User: What is the target, and where does the binder sit?

Target sequence: MAVPAEQTDALQGWLSLAETIEKAIDGLAESDLDLRSGVEGWSIRETVHHLVEANLIASNILIAALANSGCVYDWSWVNPDKSWMHRLGYDEAPTGPALQTLRKLSEHIAGLIGTHSDGLLRKVQLLDAPGAKPHTETVRDLLVEQIEHAEGHLRTVAEMRTAHGR

Starting minibinder: SLAEALRRLRRGGSFNFAYLYRLLEGYYERRARGESSDADEDALEALRAHARAFPDNRLIQALYREVF

Modelled complex:
């Protein structure tokens, strides 16, 4: 039983997330991480922490899917807005420890997936909000979604850098 | 337009709402083509549930008002 090549691309993208973020912020001074696009815009620092947090939460969901395929996972409590990020200190916390965590966690989760011939096909039923209908996501779907989520935010980071000449 | 707004939200929105954004994108695209689907009910029900669950989320509340 072998993992198809295109599903290997999802694992590779997941494994590369920390490097992808590091490249997106390469060359910025520490104070440049506080650049933001407008009053309600996130800073680059907040965006990096948000991306690491997304993978932390996704990793918990991925473990649930691997251990108990088809289980219901309730993440309806998750609402990462500016208030959420401020309470966590994402506007001030150093990003180095966060990126180190992401790198090692991504390696660990990818290793767990790879020990199962059907790891990418295992699944979870996500409850996104109280009263919403649960929806099924495979392990592969979750990896792809995290990659696309990171790519979207990092395009915004690139646009902020261009706008500020940094 | 709503489709443009949803694409921006998907790029810079909360990762845990990605499914909601995808359902709404499908709904908008079908509506723009004059089409309907059983999936339309799922999109509208998901938006209602999120709007009820997250009354302080400005983006979700704005999406709710735009659709309803």
């Amino acid at each position: 039983m072998a993992v198809p090549a295109e599903q290997t691309d999802a694992l590779q993208g997941w494994l590369s997330l920390a490097e992808t973020i590091e490249k997106a912020i390469d060359g910025l001074a520490e104070s440049d991480l506080d650049l933001r696009s407008g009053v309600e815009g996130w800073s680059i620092r907040e965006t990096v922490h948000h991306l690491v947090e997304a993978n932390l939460i996704a990793s918990n969901i991925l473990i649930a899917a691997l251990a108990n395929s088809g289980c219901v996972y309730d993440w309806s409590w998750v609402n990462p807005d500016k208030s959420w990020m401020h309470r966590l200190g994402y506007d001030e916390a150093p990003t180095g420890p966060a990126l180190q965590t992401l790198r090692k966690l991504s390696e660990h989760i990818a290793g767990l997936i790879g020990t199962h011939s059907d790891g990418l096909l295992r699944k979870v039923q996500l409850l996104d909000a109280p009263g919403a209908k649960p929806h099924t996501e495979t392990v592969r779907d979750l990896l792809v979604e995290q990659i696309e989520h990171a790519e979207g935010h990092l395009r915004t980071v690139a646009e902020m850098r261009t706008a500020h000449g940094r | 337009s709503l489709a443009e707004a949803l694409r921006r939200l998907r790029r810079g929105g909360s990762f845990n709402f990605a499914y909601l954004y995808r359902l709404l994108e499908g709904y908008y695209e079908r509506r723009a083509r004059g089409e309907s689907s059983d999936a339309d009910e799922d999109a509208l029900e998901a938006l209602r549930a999120h709007a009820r669950a997250f009354p302080d989320n400005r983006l979700i509340q704005a999406l709710y008002r735009e659709v309803f």

Model: The target is a DinB-like domain-containing protein from an Acidobacteriota bacterium. Its site combines helical surfaces around A54 and E145 to H153, a loop from W75 to D81, and a stretch from D128 to E137 that runs from loop into strand. All structures and binding effects described here are computed, and none is measured.

User: The first trial puts N16P and F54H into the binder. What happens?

Model: The pair ranks worse than the start. Proline still lies against target W75 and V78 and adds P80, but cannot donate a hydrogen bond as N16 does to the V78 backbone. Binder G13 also loses its backbone bonds to target H149 and H153, suggesting a disturbed loop. H54 keeps the contact with target N79.

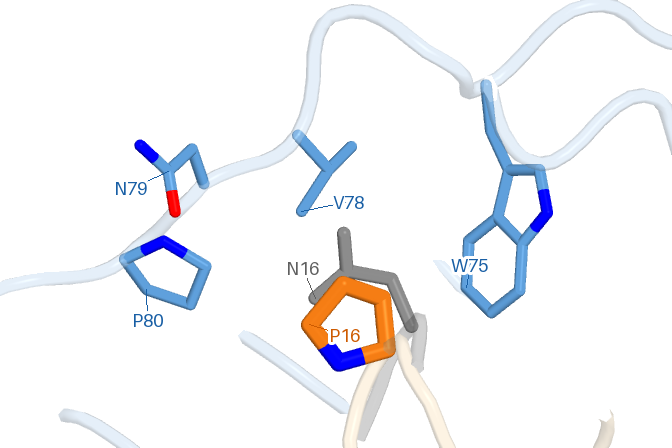
N16P beside target W75, V78, N79 and P80, with the old side chain gray, the new one orange and target residues blue. Throughout, dashed lines are the polar contacts of just the one model drawn; the text goes by what most predictions agree on, which may be fewer bonds.

User: What about G13F, R22Q and F54H?

Model: They bring a large predicted loss. Binder R22, in the second helix, forms salt bridges with target E137 and E145, whereas neutral glutamine finds no lasting partner. F13 preserves the backbone bonds and H54 still meets target N79, so the missing charge is a plausible cause.

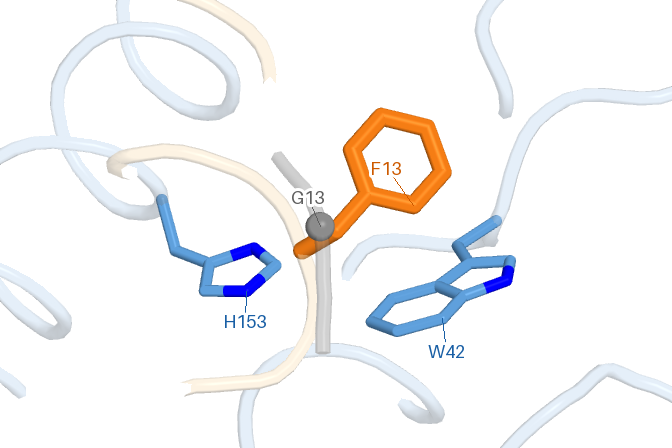
G13F with target W42 and H153.

User: And F15Q with Y19M?

Model: The modelled interface deteriorates sharply. Binder F15 reaches from its loop into a largely hydrophobic pocket. Glutamine keeps target A54, W75 and H149 but gives up H50, I57, V78 and P80, probably being too slim and polar for the space. M19, like the tyrosine, rests against target H135.

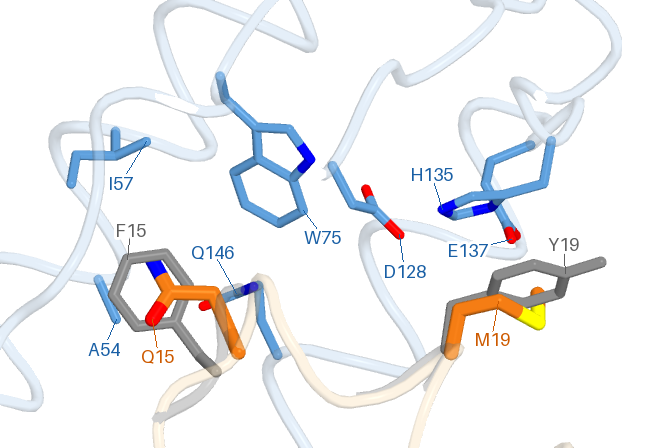
F15Q and Y19M with target A54, I57, W75, D128, H135, E137 and Q146.

User: How do G13V and N16K fare?

Model: They rank better and become the running best. V13 retains glycine's backbone bonds. K16 keeps the bond to the target's V78 backbone and adds bonds to those of W75 and D128; a long side chain ending in an amine suits scattered carbonyls. Binder F15 trades target H50, I57 and P80 for A58, E145 and Q146. The lysine looks helpful, though neither mutation is tested alone.

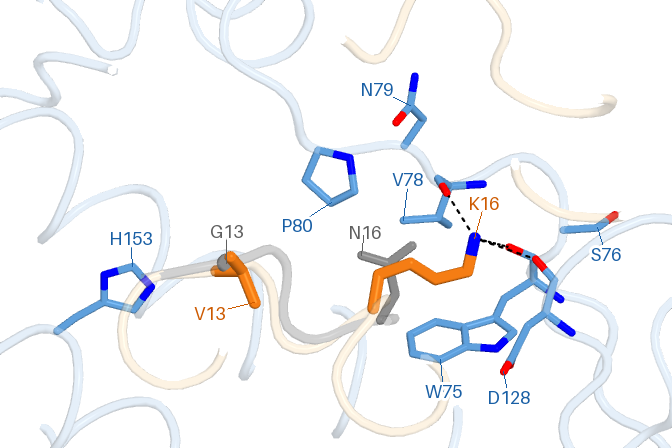
N16K and G13V with target W75, S76, V78, N79, P80, D128 and H153.

User: With those carried forward, what do H50K and F54I do?

Model: They are predicted to be severely damaging, and the binder cannot be placed reliably. In the running best, binder H50 touches target A129, and F54 lies against N79 and A129. Losing both rings may remove support there, but new contacts cannot be read.

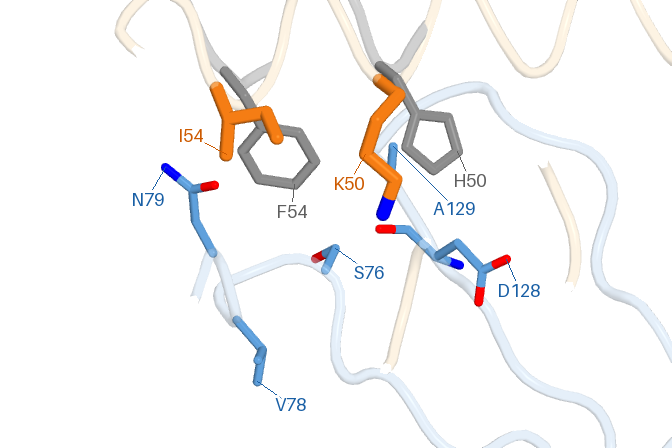
F54I and H50K, laid onto the earlier design's pose, with target S76, V78, N79, D128 and A129.

User: What follows from S14F, F15L and F17A?

Model: This variant ranks far worse. L15 holds target A54, W75 and H149 but loses A58, L142, E145 and Q146, so hydrophobicity alone seems insufficient in the pocket. Binder positions 14 and 17 both leave target P80, and the bulky F14 only grazes N79 and H149.

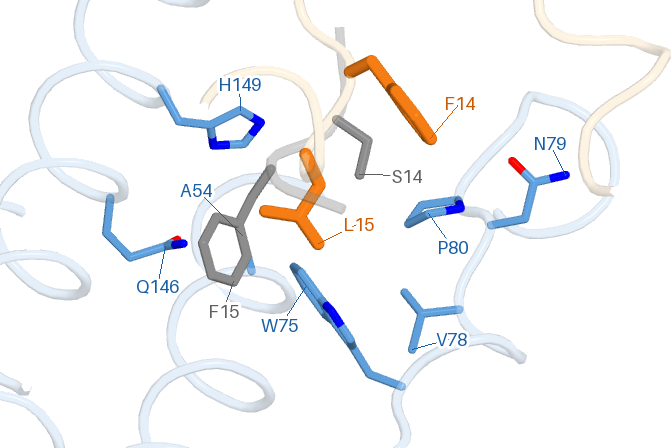
F15L and S14F with target A54, W75, V78, N79, P80, Q146 and H149.

User: How about R31Q, R33N and D42R?

Model: The modelled interface improves, making this the running best. Binder positions 31 and 33 stay clear of the target. In the third helix, D42's salt bridge with target K133 gives way to an arginine lying against that lysine despite their like charges. Binder V13 swaps its backbone bonds for packing against target G152 and H153. These contacts do not readily explain the gain.

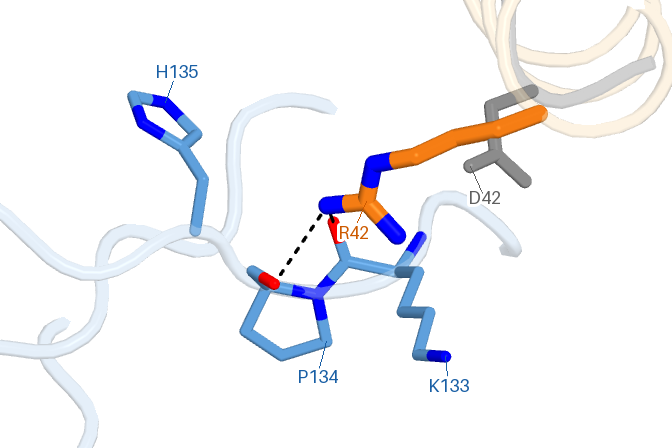
D42R with target K133, P134 and H135.

User: What is the result of R11E and A32R?

Model: It is a predicted loss. E11 merely brushes target H153, which R11 does not engage, and position 32 makes no lasting contact either way. Binder V13 reverts from packing on target G152 and H153 to backbone bonding, so the effect may be indirect.

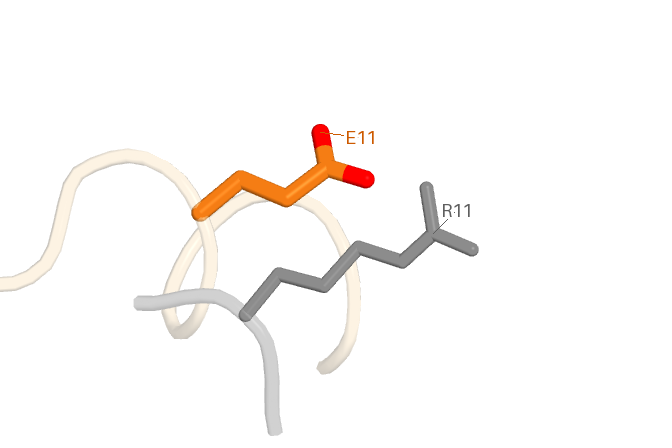
R11E, with the old binder laid onto the new pose and no target residue close enough to draw.

User: And R11E paired with G12A?

Model: That pair is predicted to be advantageous and joins the running best. Neither position holds a target contact before or after. Binder K16 stops packing on target D128, and binder D56 nears the similarly charged target D81, so the contacts offer no explanation. Alanine might stiffen the loop, but its contribution is not isolated.

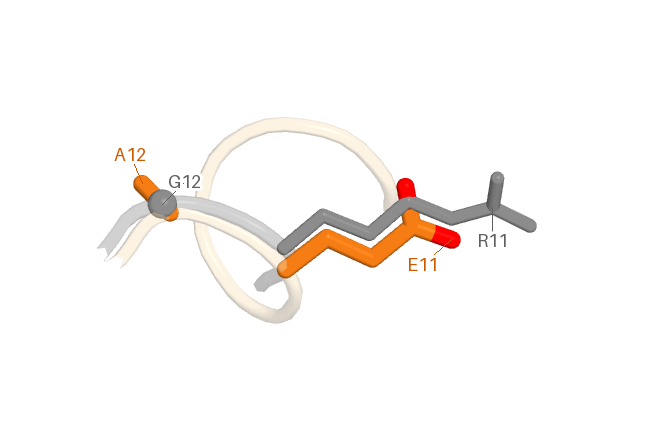
R11E and G12A, with no target residue close enough to draw.

User: What comes of K16P, Y19R and R42E?

Model: The predicted loss is large, with no dependable binding arrangement. Proline cannot supply lysine's bonds to the backbone of target W75, V78 and D128. The variant also removes the tyrosine against target H135 and the arginine that, in the running best, bonds to the target's P134 backbone. Any of these could matter.

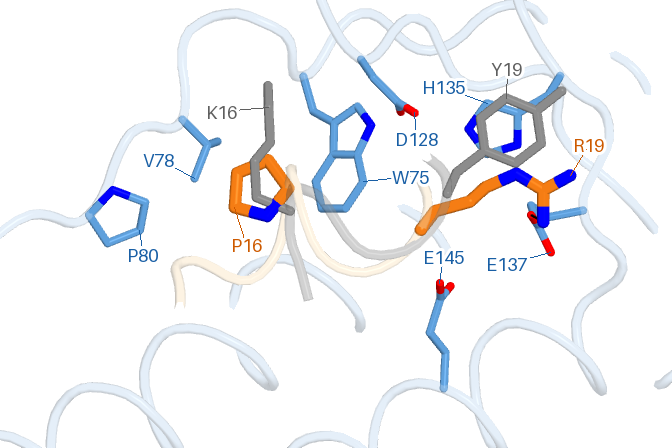
K16P and Y19R with target W75, V78, P80, D128, H135, E137 and E145.

User: How does F17Y with E45H compare?

Model: It ranks far below the running best. Y17 turns a glancing contact with target N79 into a hydrogen bond, and previously unengaged position 45 bonds to the target's G131 backbone. Binder E11 gains a salt bridge with target R155, but V13 exchanges its packing on H149, G152 and H153 for backbone bonds. The added polar contacts may not repay that shift.

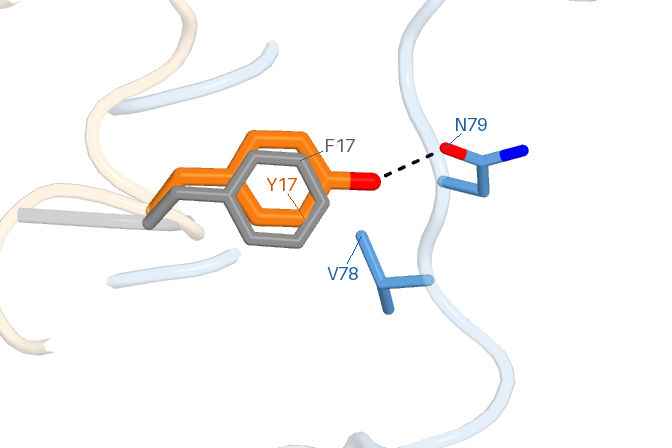
F17Y with target V78 and N79.

User: What about R22L and F54L?

Model: These are predicted to be strongly damaging. Leucine at 22 forfeits the salt bridges to target E137 and E145, as glutamine does. L54 keeps target N79 but loses A129, and binder F15 slips off target L142 and E145. This again suggests that the acidic patch favors a positive partner.

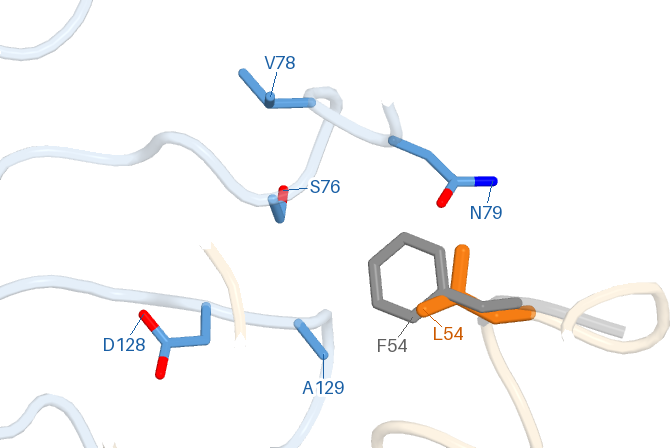
F54L with target S76, V78, N79, D128 and A129.

User: And F15I together with K16R?

Model: The modelled interface deteriorates greatly. R16 preserves lysine's hydrogen bonds and adds the backbone of target S76. I15, however, keeps only target E145, Q146 and H149, abandoning A54, A58, W75 and L142. The short, branched side chain probably cannot span the pocket.

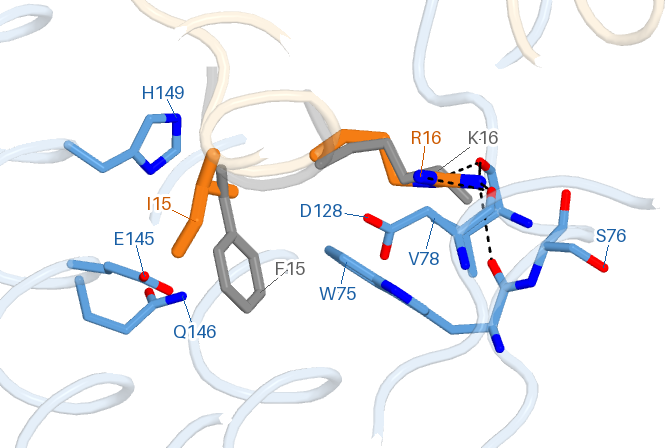
F15I and K16R with target W75, S76, V78, D128, E145, Q146 and H149.

User: What do Y19N, R42F and F54H give?

Model: They give a large predicted loss. N19 still meets target H135, F42 keeps K133 but loses the P134 backbone bond, and H54 keeps N79 but loses A129. Binder E11 gains contacts around target G152 to R155 while V13 loses its packing. The blame cannot be assigned to one mutation.

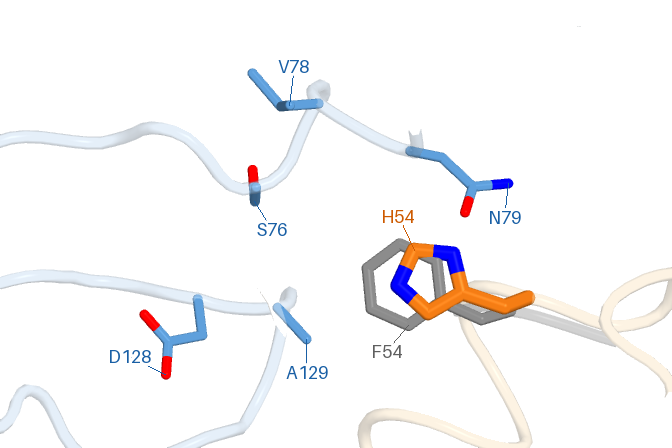
F54H with target S76, V78, N79, D128 and A129.

User: How do F17W and A53V turn out?

Model: They rank much worse. V53 presses on target A129 and P130, which alanine only skims, while W17 just brushes V78 and P80 besides N79. Binder V13 again loses its packing, so the added bulk may displace the loop.

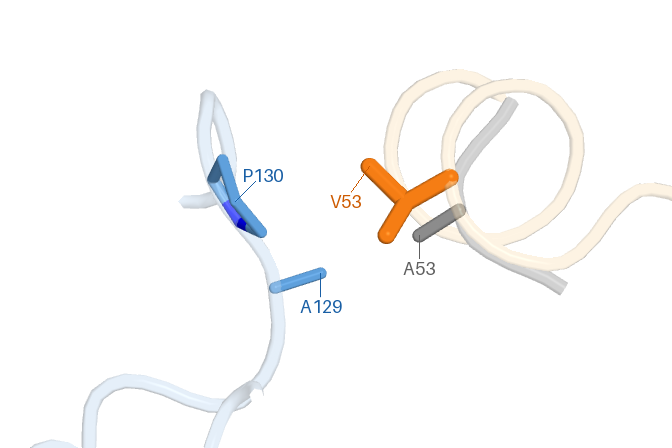
A53V with target A129 and P130.

User: What happens with F15I and F54Y?

Model: The combination is predicted to be highly damaging. Y54 keeps target N79 and A129 and adds bonds to the S76 and D128 backbones. Yet I15 again loses target A54, A58, W75 and L142, and V13's packing goes too. The underfilled pocket may outweigh any benefit from tyrosine.

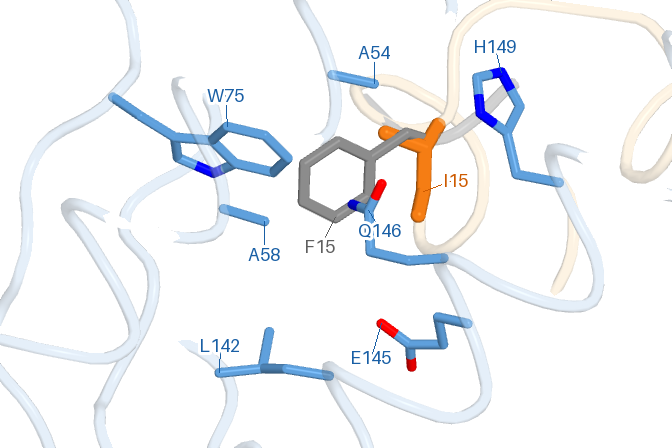
F15I with target A54, A58, W75, L142, E145, Q146 and H149.

User: Which design is best overall?

Model: The one carrying R11E, G12A, G13V, N16K, R31Q, R33N and D42R ranks far better than the start, with a confidently predicted interface.

Final sequence: SLAEALRRLREAVSFKFAYLYRLLEGYYERQANGESSDADERALEALRAHARAFPDNRLIQALYREVF

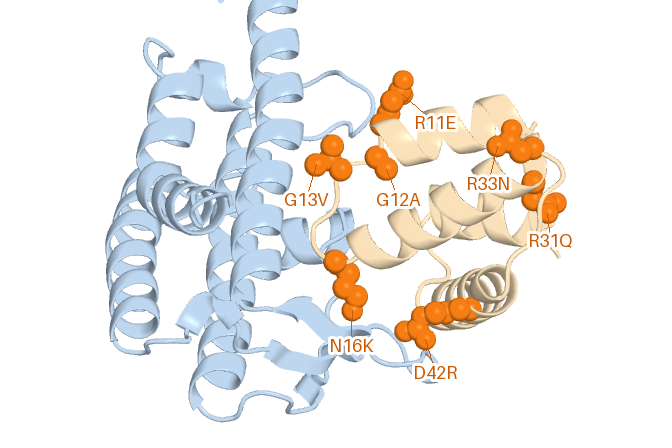
The whole final complex, with the target pale blue, the binder pale orange and side chains that differ from the start as orange spheres.

User: What does this target want from a binder?

Model: The predictions favor phenylalanine at binder position 15, spanning the pocket from target A54 and W75 to H149. Beside it, they favor a long hydrogen-bond donor at 16 for the target's W75, V78 and D128 backbones, and valine at 13 lying against H149, G152 and H153. Binder R22 supplies a positive charge for target E137 and E145. Around the edge, the favored design keeps binder Y19 on target H135, R42 by K133 and P134, H50 on A129, and F54 between N79 and A129.

The predictions disfavor smaller side chains at 15, proline at 16, neutral residues at 22, and changes that gain hydrogen bonds while unseating V13. Since every trial combines mutations, these preferences remain inferences.